Side-chain changes in a minibinder against a Bacillus tyrosine phosphatase domain protein

Target sequence: MKYKILNDYDIRCYKPIGKHSCLIRVLEPEYKKVGIPYRLKNESDFSSVTELYFHDIRENLPQKERFILFNEDMANNVIELISQNQFDEVVVHCNAGQSRSAGIMLGIAMILKNKRLEEEILLDSYYMPNPIVVNSFRKALDM

Starting binder sequence: MKYEELNPTEKEVVDEYLAKMKEAFDDESLDNEEKLDEIEFIFGDFIDGGPWELLSNEQIVRSGKVLRKKLEEYDKLLN

Predicted starting complex, target first:
């Protein structure tokens, strides 16, 4: 399986290289009400597109009602998606391509028991996997 | 949602982003696709938390609808 973690600029023109490519989009919850600001040129070339809407909040804040956080239900949906399909490429993007999307891809590495992918994300200082995302996957996988 | 319906705090923030969109639209060094890409980025930056300490979630959505309408106007002019 090939993987890509992209920011919202690089995903716009990204052309999937797999024949059964999965795209997971991490988007701002506000986009549901005002629309996503940009279009993907090659969205139809993905065999699966999943949209997740949650804020990049790294710790619980006093005003948690204001924010939508990643949770076990969302983690279970990703687990089902990845476990029930044989994708040859997985692409995950968020705004910066460093926190939310890295957390999702780390969760995917846990689902697939892919230690090499897990180490590539954890050892690369460019990535700062969102701890709420990672912990949600650990709970959903009973880790 | 119309610009005139925004309160003063919303207008102040929206004016900043409208000015950024106009600057991109008027930039003669950019072709039409590059102009639209920049305007889309400016709108995304507003939503991705640019004004969140100044505006409530409802105000962000209200103001975002005004900016979205302007983005759509520029899209028609550039395509």
């Amino acid at each position: 399986m090939k993987y890509k973690i992209l920011n919202d600029y690089d995903i716009r023109c990204y052309k999937p290289i797999g024949k059964h490519s999965c795209l997971i989009r991490v988007l701002e919850p506000e986009y549901k009400k005002v629309g996503i600001p940009y279009r993907l040129k090659n969205e139809s070339d993905f065999s699966s597109v999943t949209e997740l809407y949650f804020h990049d909040i790294r710790e619980n804040l006093p005003q948690k009602e204001r924010f939508i956080l990643f949770n076990e239900d969302m983690a279970n949906n990703v687990i089902e998606l990845i476990s029930q399909n044989q994708f040859d490429e997985v692409v995950v993007h968020c705004n910066a391509g460093q926190s939310r999307s890295a957390g999702i891809m780390l969760g995917i590495a846990m689902i697939l028991k892919n230690k090499r992918l897990e180490e590539e994300i954890l050892l690369d200082s460019y990535y700062m996997p969102n701890p709420i995302v990672v912990n949600s996957f650990r709970k959903a996988l009973d880790m | 949602m119309k610009y005139e319906e925004l309160n003063p705090t919303e207008k102040e923030v929206v004016d900043e982003y409208l000015a950024k969109m106009k600057e991109a639209f008027d930039d003669e060094s950019l072709d039409n696709e590059e102009k639209l890409d920049e305007i889309e980025f400016i709108f995304g930056d507003f939503i991705d938390g640019g004004p969140w300490e100044l505006l409530s979630n409802e105000q962000i959505v209200r103001s975002g609808k005004v900016l979205r309408k302007k983005l759509e106007e520029y899209d028609k002019l550039l395509n």

The target was a tyrosine specific protein phosphatases domain-containing protein from Bacillus, possibly a single domain of it, and the binder was a helical miniprotein of 79 residues. All structures and binding outcomes described here were computed, and none was measured.

The site centered on the target's stretch from Glu28 to Arg39, together with its Arg12, Arg66, Phe67 and Asn95. The binder's second helix met it with Glu40, Phe43, Ile47 and Asp48, the third with Trp52, and the fourth with Asn57, Val61 and Arg68. A script chose the changes, and each mutant was built on and compared with the best design so far, called the incumbent.

Mutant N57P left predicted binding about the same. Asn57, in the binder's fourth helix, had hydrogen-bonded to both the backbone and the side chain of target Arg66. Proline kept only the packing against that arginine, and the backbone bond from binder Leu55 to it also disappeared. These bonds seemed dispensable, at least with proline in place, but the change was not kept.

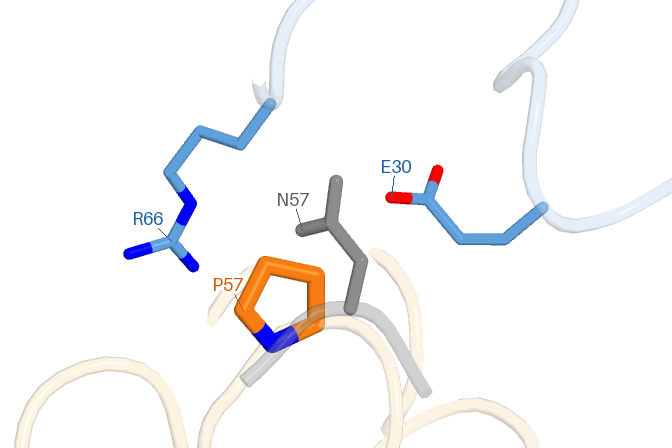
N57P beside target Glu30 and Arg66, with the old side chain in gray, the new one in orange and target residues in blue. Only one of the repeated predictions is pictured each time, with dashes for its possible hydrogen bonds; the discussion ignores those that don't recur across predictions.

R68T, applied to the incumbent, yielded a far looser predicted binder. From the fourth helix, Arg68 had rested against target Gly35 and hydrogen-bonded to the backbone of target Ile36. With threonine, the binder could not be placed reliably. A short, branched side chain probably could not reach that loop.

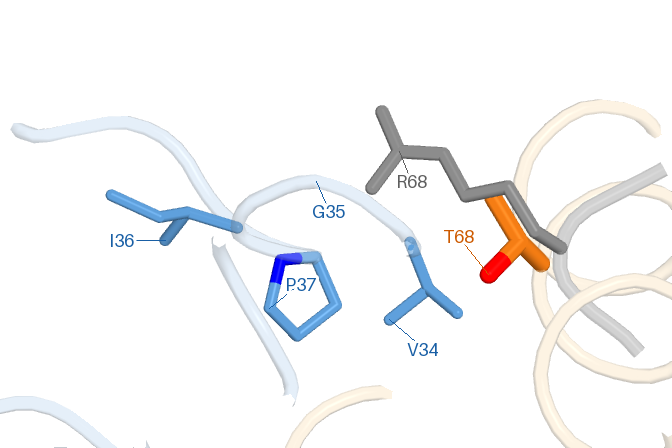
R68T with target Val34, Gly35, Ile36 and Pro37.

When R68K was made instead, predicted binding went down. Lysine kept the positive charge but only grazed the target from Val34 to Pro37. Charge alone was apparently insufficient here, perhaps because arginine's longer reach and flat guanidinium group are better suited to backbone carbonyls. Arg68 stayed.

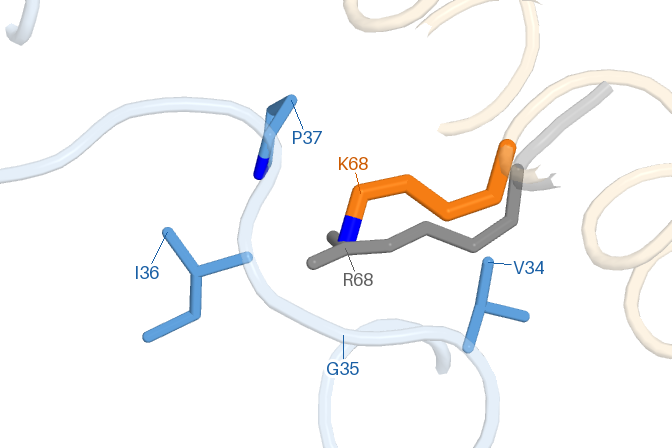
R68K with the target stretch from Val34 to Pro37.

For V61L, the computed verdict was strongly unfavorable. Val61 in the binder's fourth helix had lain against target Lys33, and the leucine mutant gave no trustworthy arrangement of the complex. There may have been too little room for a longer side chain, though no new contacts were available to confirm this.

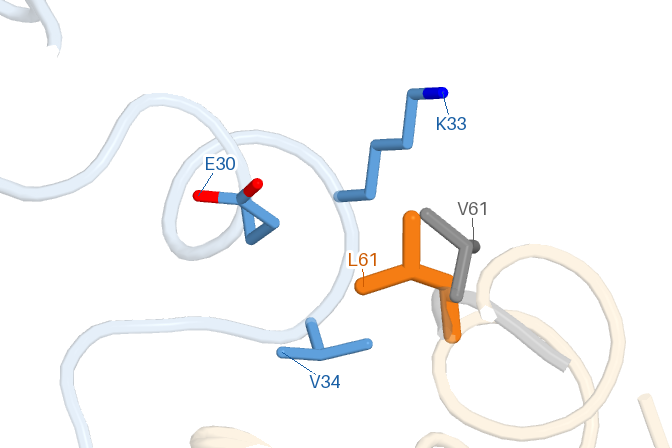
V61L near target Glu30, Lys33 and Val34.

Per the model, D48S with P51A probably boosted affinity. Asp48 in the binder's second helix had held its negative charge close to target Glu28. Serine kept the packing with target Glu28 and Asn95, and the hydrogen bond to the latter, without that charge. Binder position 51, in the third helix, had no lasting target contact before or after. Elsewhere, binder Trp52 gained contact with target Ile57, while binder Ile47 lost target Val34. Relief of repulsion was a plausible cause, but neither change was tested alone. This mutant became the incumbent.

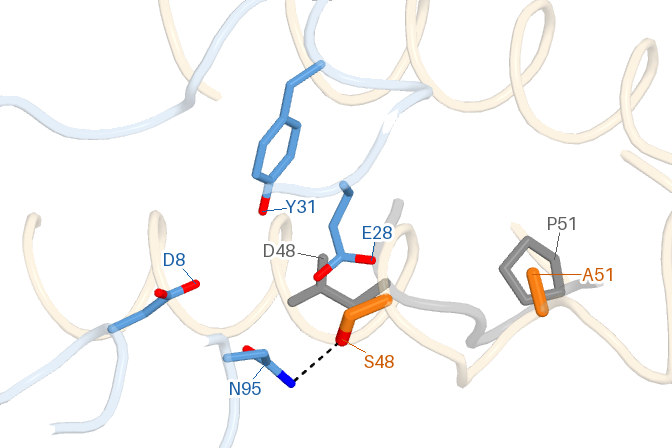
D48S and P51A with target Asp8, Glu28, Tyr31 and Asn95.

Mutant S56T preserved predicted binding. Serine and threonine alike only brushed target Arg66 from a binder loop, so the added methyl group seemed to have little to act on. The incumbent was retained.

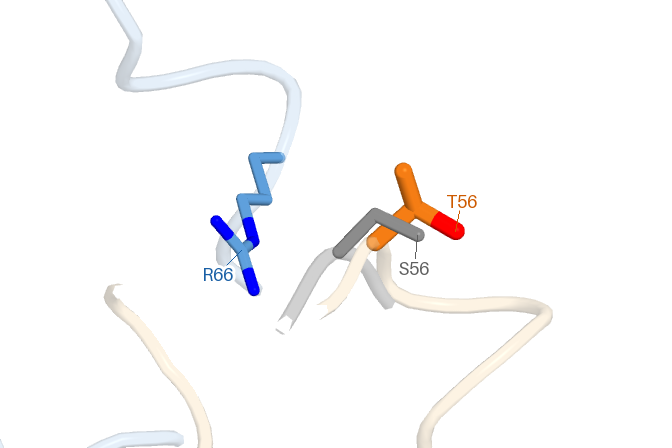
S56T beside target Arg66.

N57E and G64W, applied together, yielded a much looser binder in the model, with no dependable placement on the target. In the binder's fourth helix, Asn57 had hydrogen-bonded to target Arg66, and Gly64 had just reached target Val34. A tryptophan in place of glycine could have crowded the interface, but its effect could not be separated from the glutamate's.

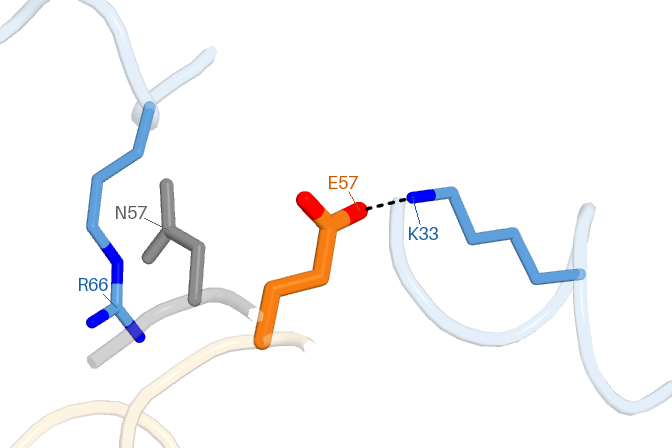
N57E with target Lys33 and Arg66.

When E38A and R68K were made together, predicted binding stayed put. Binder position 38, in the second helix, made no consistent target contact in either form. Binder Arg68 had bonded to the backbone of target Val34, Gly35 and Ile36, whereas lysine simply lay against the first two. Lysine had been harmful earlier, so either E38A or the updated incumbent may have offset its cost. Neither change was kept.

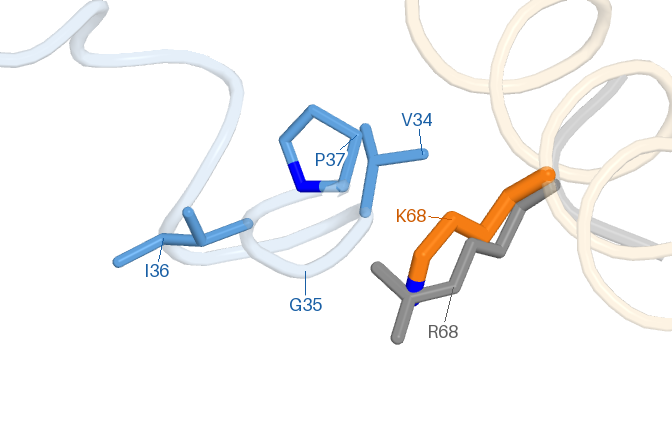
R68K near target Val34, Gly35, Ile36 and Pro37.

For F43W with I47Y, the predicted verdict was strongly unfavorable. On the binder's second helix, Phe43 had touched target Val34 and Pro37, and Ile47 had sat against target Glu28, Glu30 and Tyr31. With both enlarged, no convincing complex emerged. Excess bulk on neighboring helical turns was a likely cause, though either change could have been responsible.

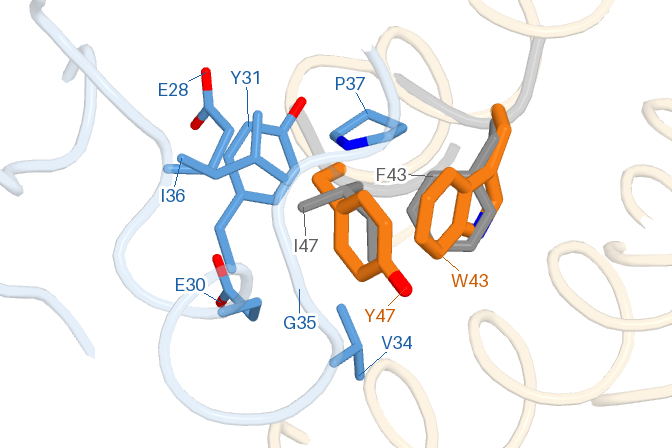
F43W and I47Y with target Glu28, Glu30, Tyr31, Val34 and Pro37.

According to the model, F41M probably raised affinity. Phe41 in the binder's second helix had hardly reached target Arg12, while methionine settled against target Tyr9. Its flexible chain may have found a surface that the rigid ring could not. This mutant became the incumbent.

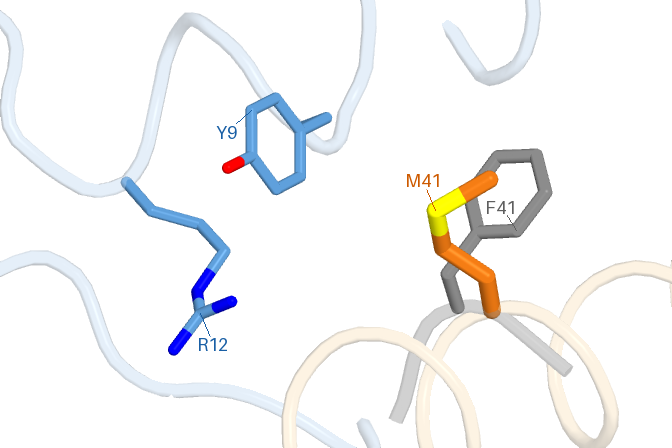
F41M with target Tyr9 and Arg12.

Mutant W52D greatly diminished predicted binding. Trp52 in the binder's third helix had nestled against target His55, Ile57 and Phe67, with its backbone bonded to target Arg66. Aspartate held no stable contact, and binder Leu55 and Asn57 each lost a hydrogen bond to that arginine. New packing elsewhere did not compensate, which suggested that this patch needed a broad, largely nonpolar partner.

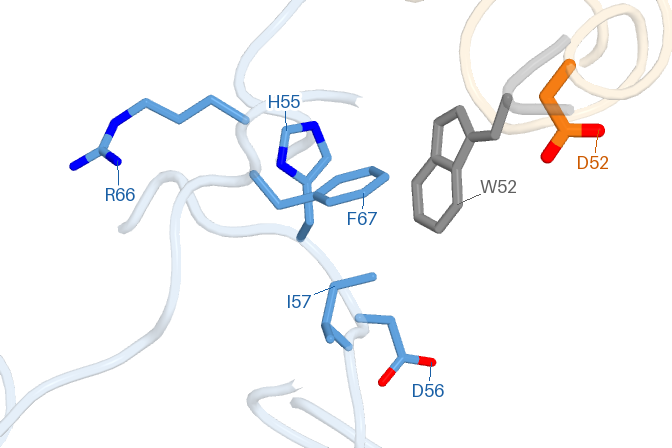
W52D with target His55, Asp56, Ile57, Arg66 and Phe67.

N57E, applied alone, yielded a far looser predicted binder. The hydrogen bonds and packing between binder Asn57 and target Arg66 gave way to glancing contact with target Glu65 and Arg66, and no salt bridge formed. Binder Trp52 also lost contact with target Ile57. Since proline had shed the same hydrogen bonds harmlessly, the likelier problems were the lost packing or a longer, acidic side chain near target Glu65.

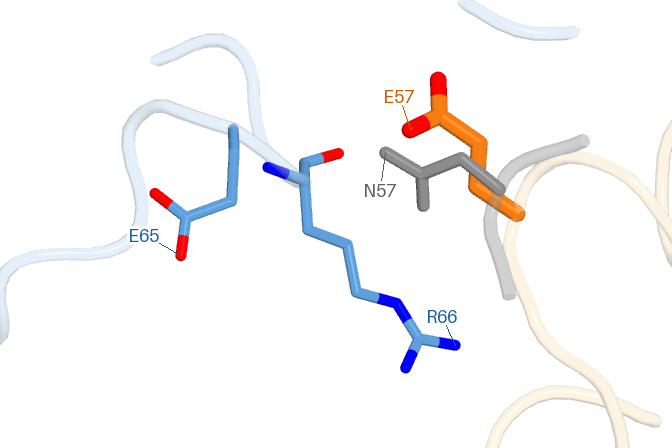
N57E beside target Glu65 and Arg66.

When F43L was made, predicted binding went up. Binder Phe43 had contacted target Tyr31, Val34 and Pro37, and leucine kept only Pro37, while binder Val61 gained contact with target Glu30. The reduced contact at position 43 did not itself explain the gain, although a smaller side chain may have let the helices seat better. This mutant became the incumbent.

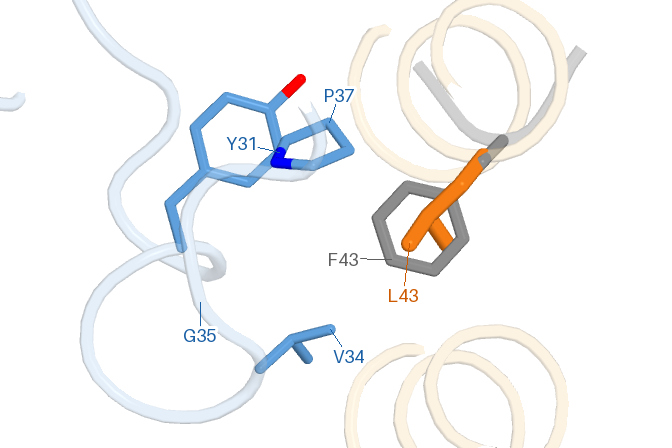
F43L with target Tyr31, Val34, Gly35 and Pro37.

For K65Q, the computed verdict was neutral. Lys65 in the binder's fourth helix had leaned on target Lys33. Glutamine bonded to that residue's backbone and touched target Val34, as binder Leu43 now did too, while binder Asp37 lost its packing with target Arg12. The exchange appeared roughly even, and the incumbent stood.

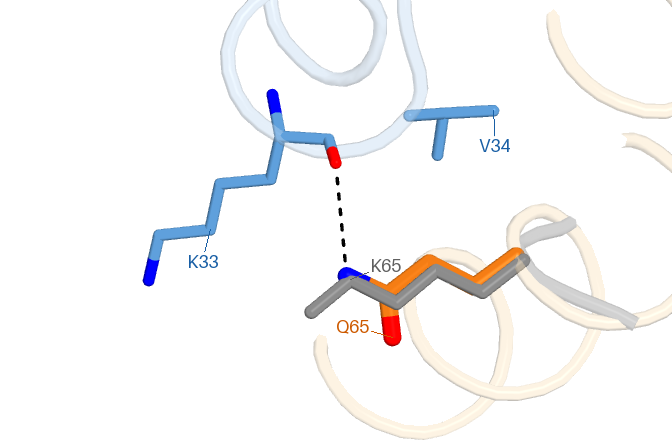
K65Q with target Lys33 and Val34.

Per the model, S56T probably did not alter affinity when tried again on the newer incumbent. Either side chain at this binder loop position still only skimmed target Arg66, and serine was retained.

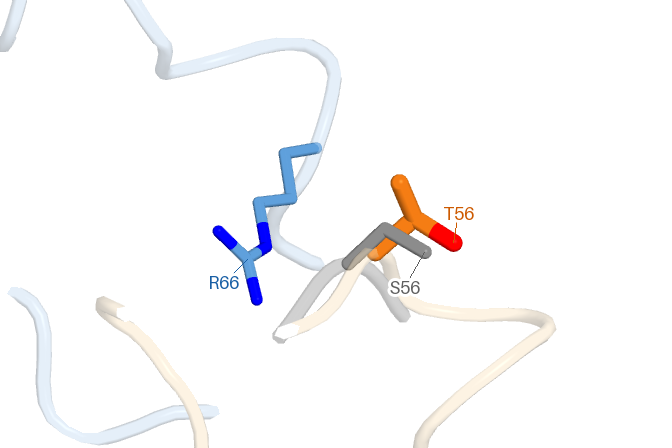
S56T next to target Arg66.

Mutant M41D preserved predicted binding. Binder Met41 had lain against target Tyr9 and Arg12, and aspartate replaced that packing with a salt bridge to the arginine, while binder Asp37 and Ser48 lost some packing of their own. Position 41 could apparently contribute through either shape or charge. Methionine stayed.

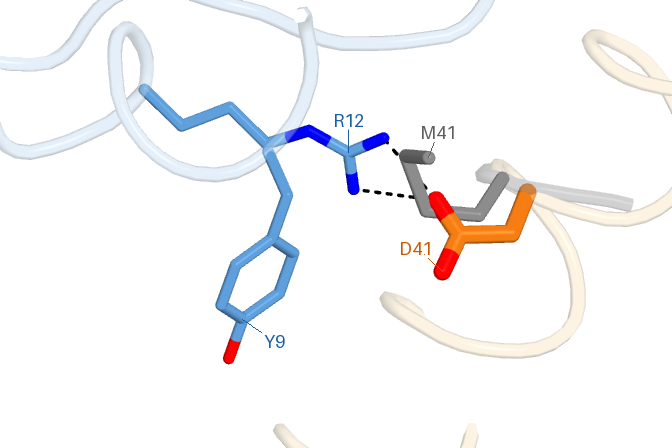
M41D with target Tyr9 and Arg12.

E40D, applied to the incumbent, yielded a much looser binder in the prediction. From the binder's second helix, Glu40 had formed salt bridges with target Arg12 and Arg39 while lying across target Pro37 and Tyr38. Aspartate kept Arg12 and Tyr38 but lost the other two. With the same charge and one less methylene group, it was probably too short to span the site.

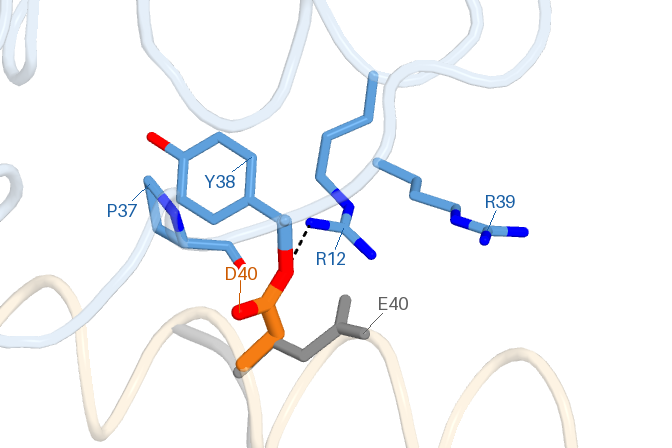
E40D with target Arg12, Pro37, Tyr38 and Arg39.

When I60V and G64S were made in the binder's fourth helix, predicted binding went down. Ile60 had lightly touched target Glu30 and Arg66, and valine reached only the latter. Serine pressed on target Val34, which glycine had merely grazed, and binder Val61 lost target Glu30. Lost bulk at one position or added bulk at the other may have shifted the helix.

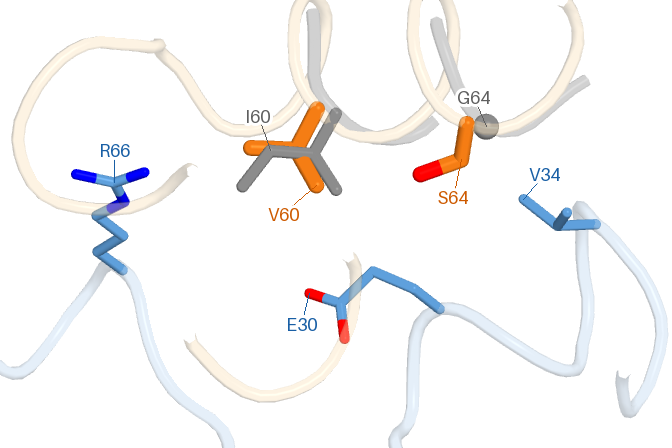
I60V and G64S with target Glu30, Val34 and Arg66.

For E40D with D45N, the modelled verdict was strongly unfavorable. Binder Asp40 again lost target Arg39 and Pro37, while position 45 on the same helix stayed at the fringe of target Asn95. Hydrogen bonds from binder Ser48 and Arg68 also switched partners. E40D alone had been enough for a large loss, and D45N did not rescue it.

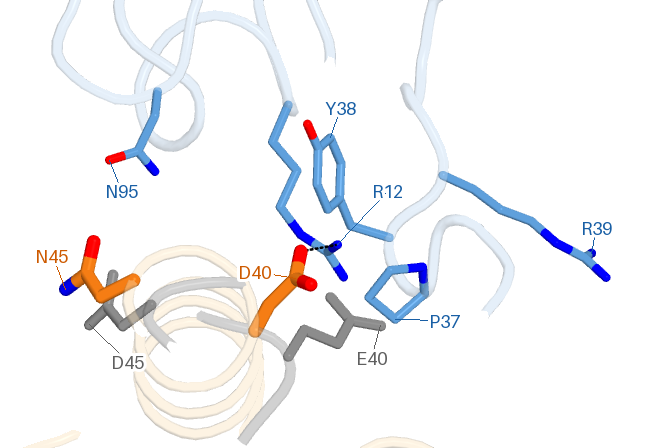
E40D and D45N with target Arg12, Pro37, Tyr38, Arg39 and Asn95.

The best design overall carried F41M, F43L, D48S and P51A. It was predicted to bind far better than the starting binder, and its interface was modelled with confidence.

Final binder sequence: MKYEELNPTEKEVVDEYLAKMKEAFDDESLDNEEKLDEIEMILGDFISGGAWELLSNEQIVRSGKVLRKKLEEYDKLLN

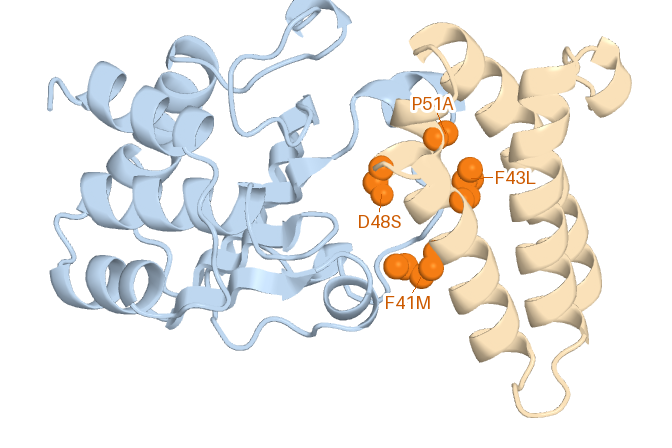
The final complex, with the target in pale blue, the binder in pale orange and the side chains that differ from the start as orange spheres.

The predictions favored a binder built around three anchors. Glutamate at position 40 had the length to bridge target Arg12 and Arg39, tryptophan at 52 covered target His55, Ile57 and Phe67, and arginine at 68 bonded to the target backbone at Gly35 and Ile36. Between the anchors, they favored modest nonpolar side chains on the binder: leucine at 43, isoleucine at 47 and valine at 61. Binder position 41 accepted methionine or aspartate facing target Arg12, and position 57 accepted asparagine or proline against target Arg66. Near target Glu28, an uncharged serine at binder position 48 was favored, though it was tested only alongside alanine at 51.

The predictions argued against shortening the anchors, even with charge preserved, although lysine at 68 was tolerated in one combination. They also disfavored glutamate at 57 and leucine at 61. On the less certain evidence of paired changes, added bulk at binder positions 43, 47 and 64, facing the target from Glu28 to Pro37, was also best avoided.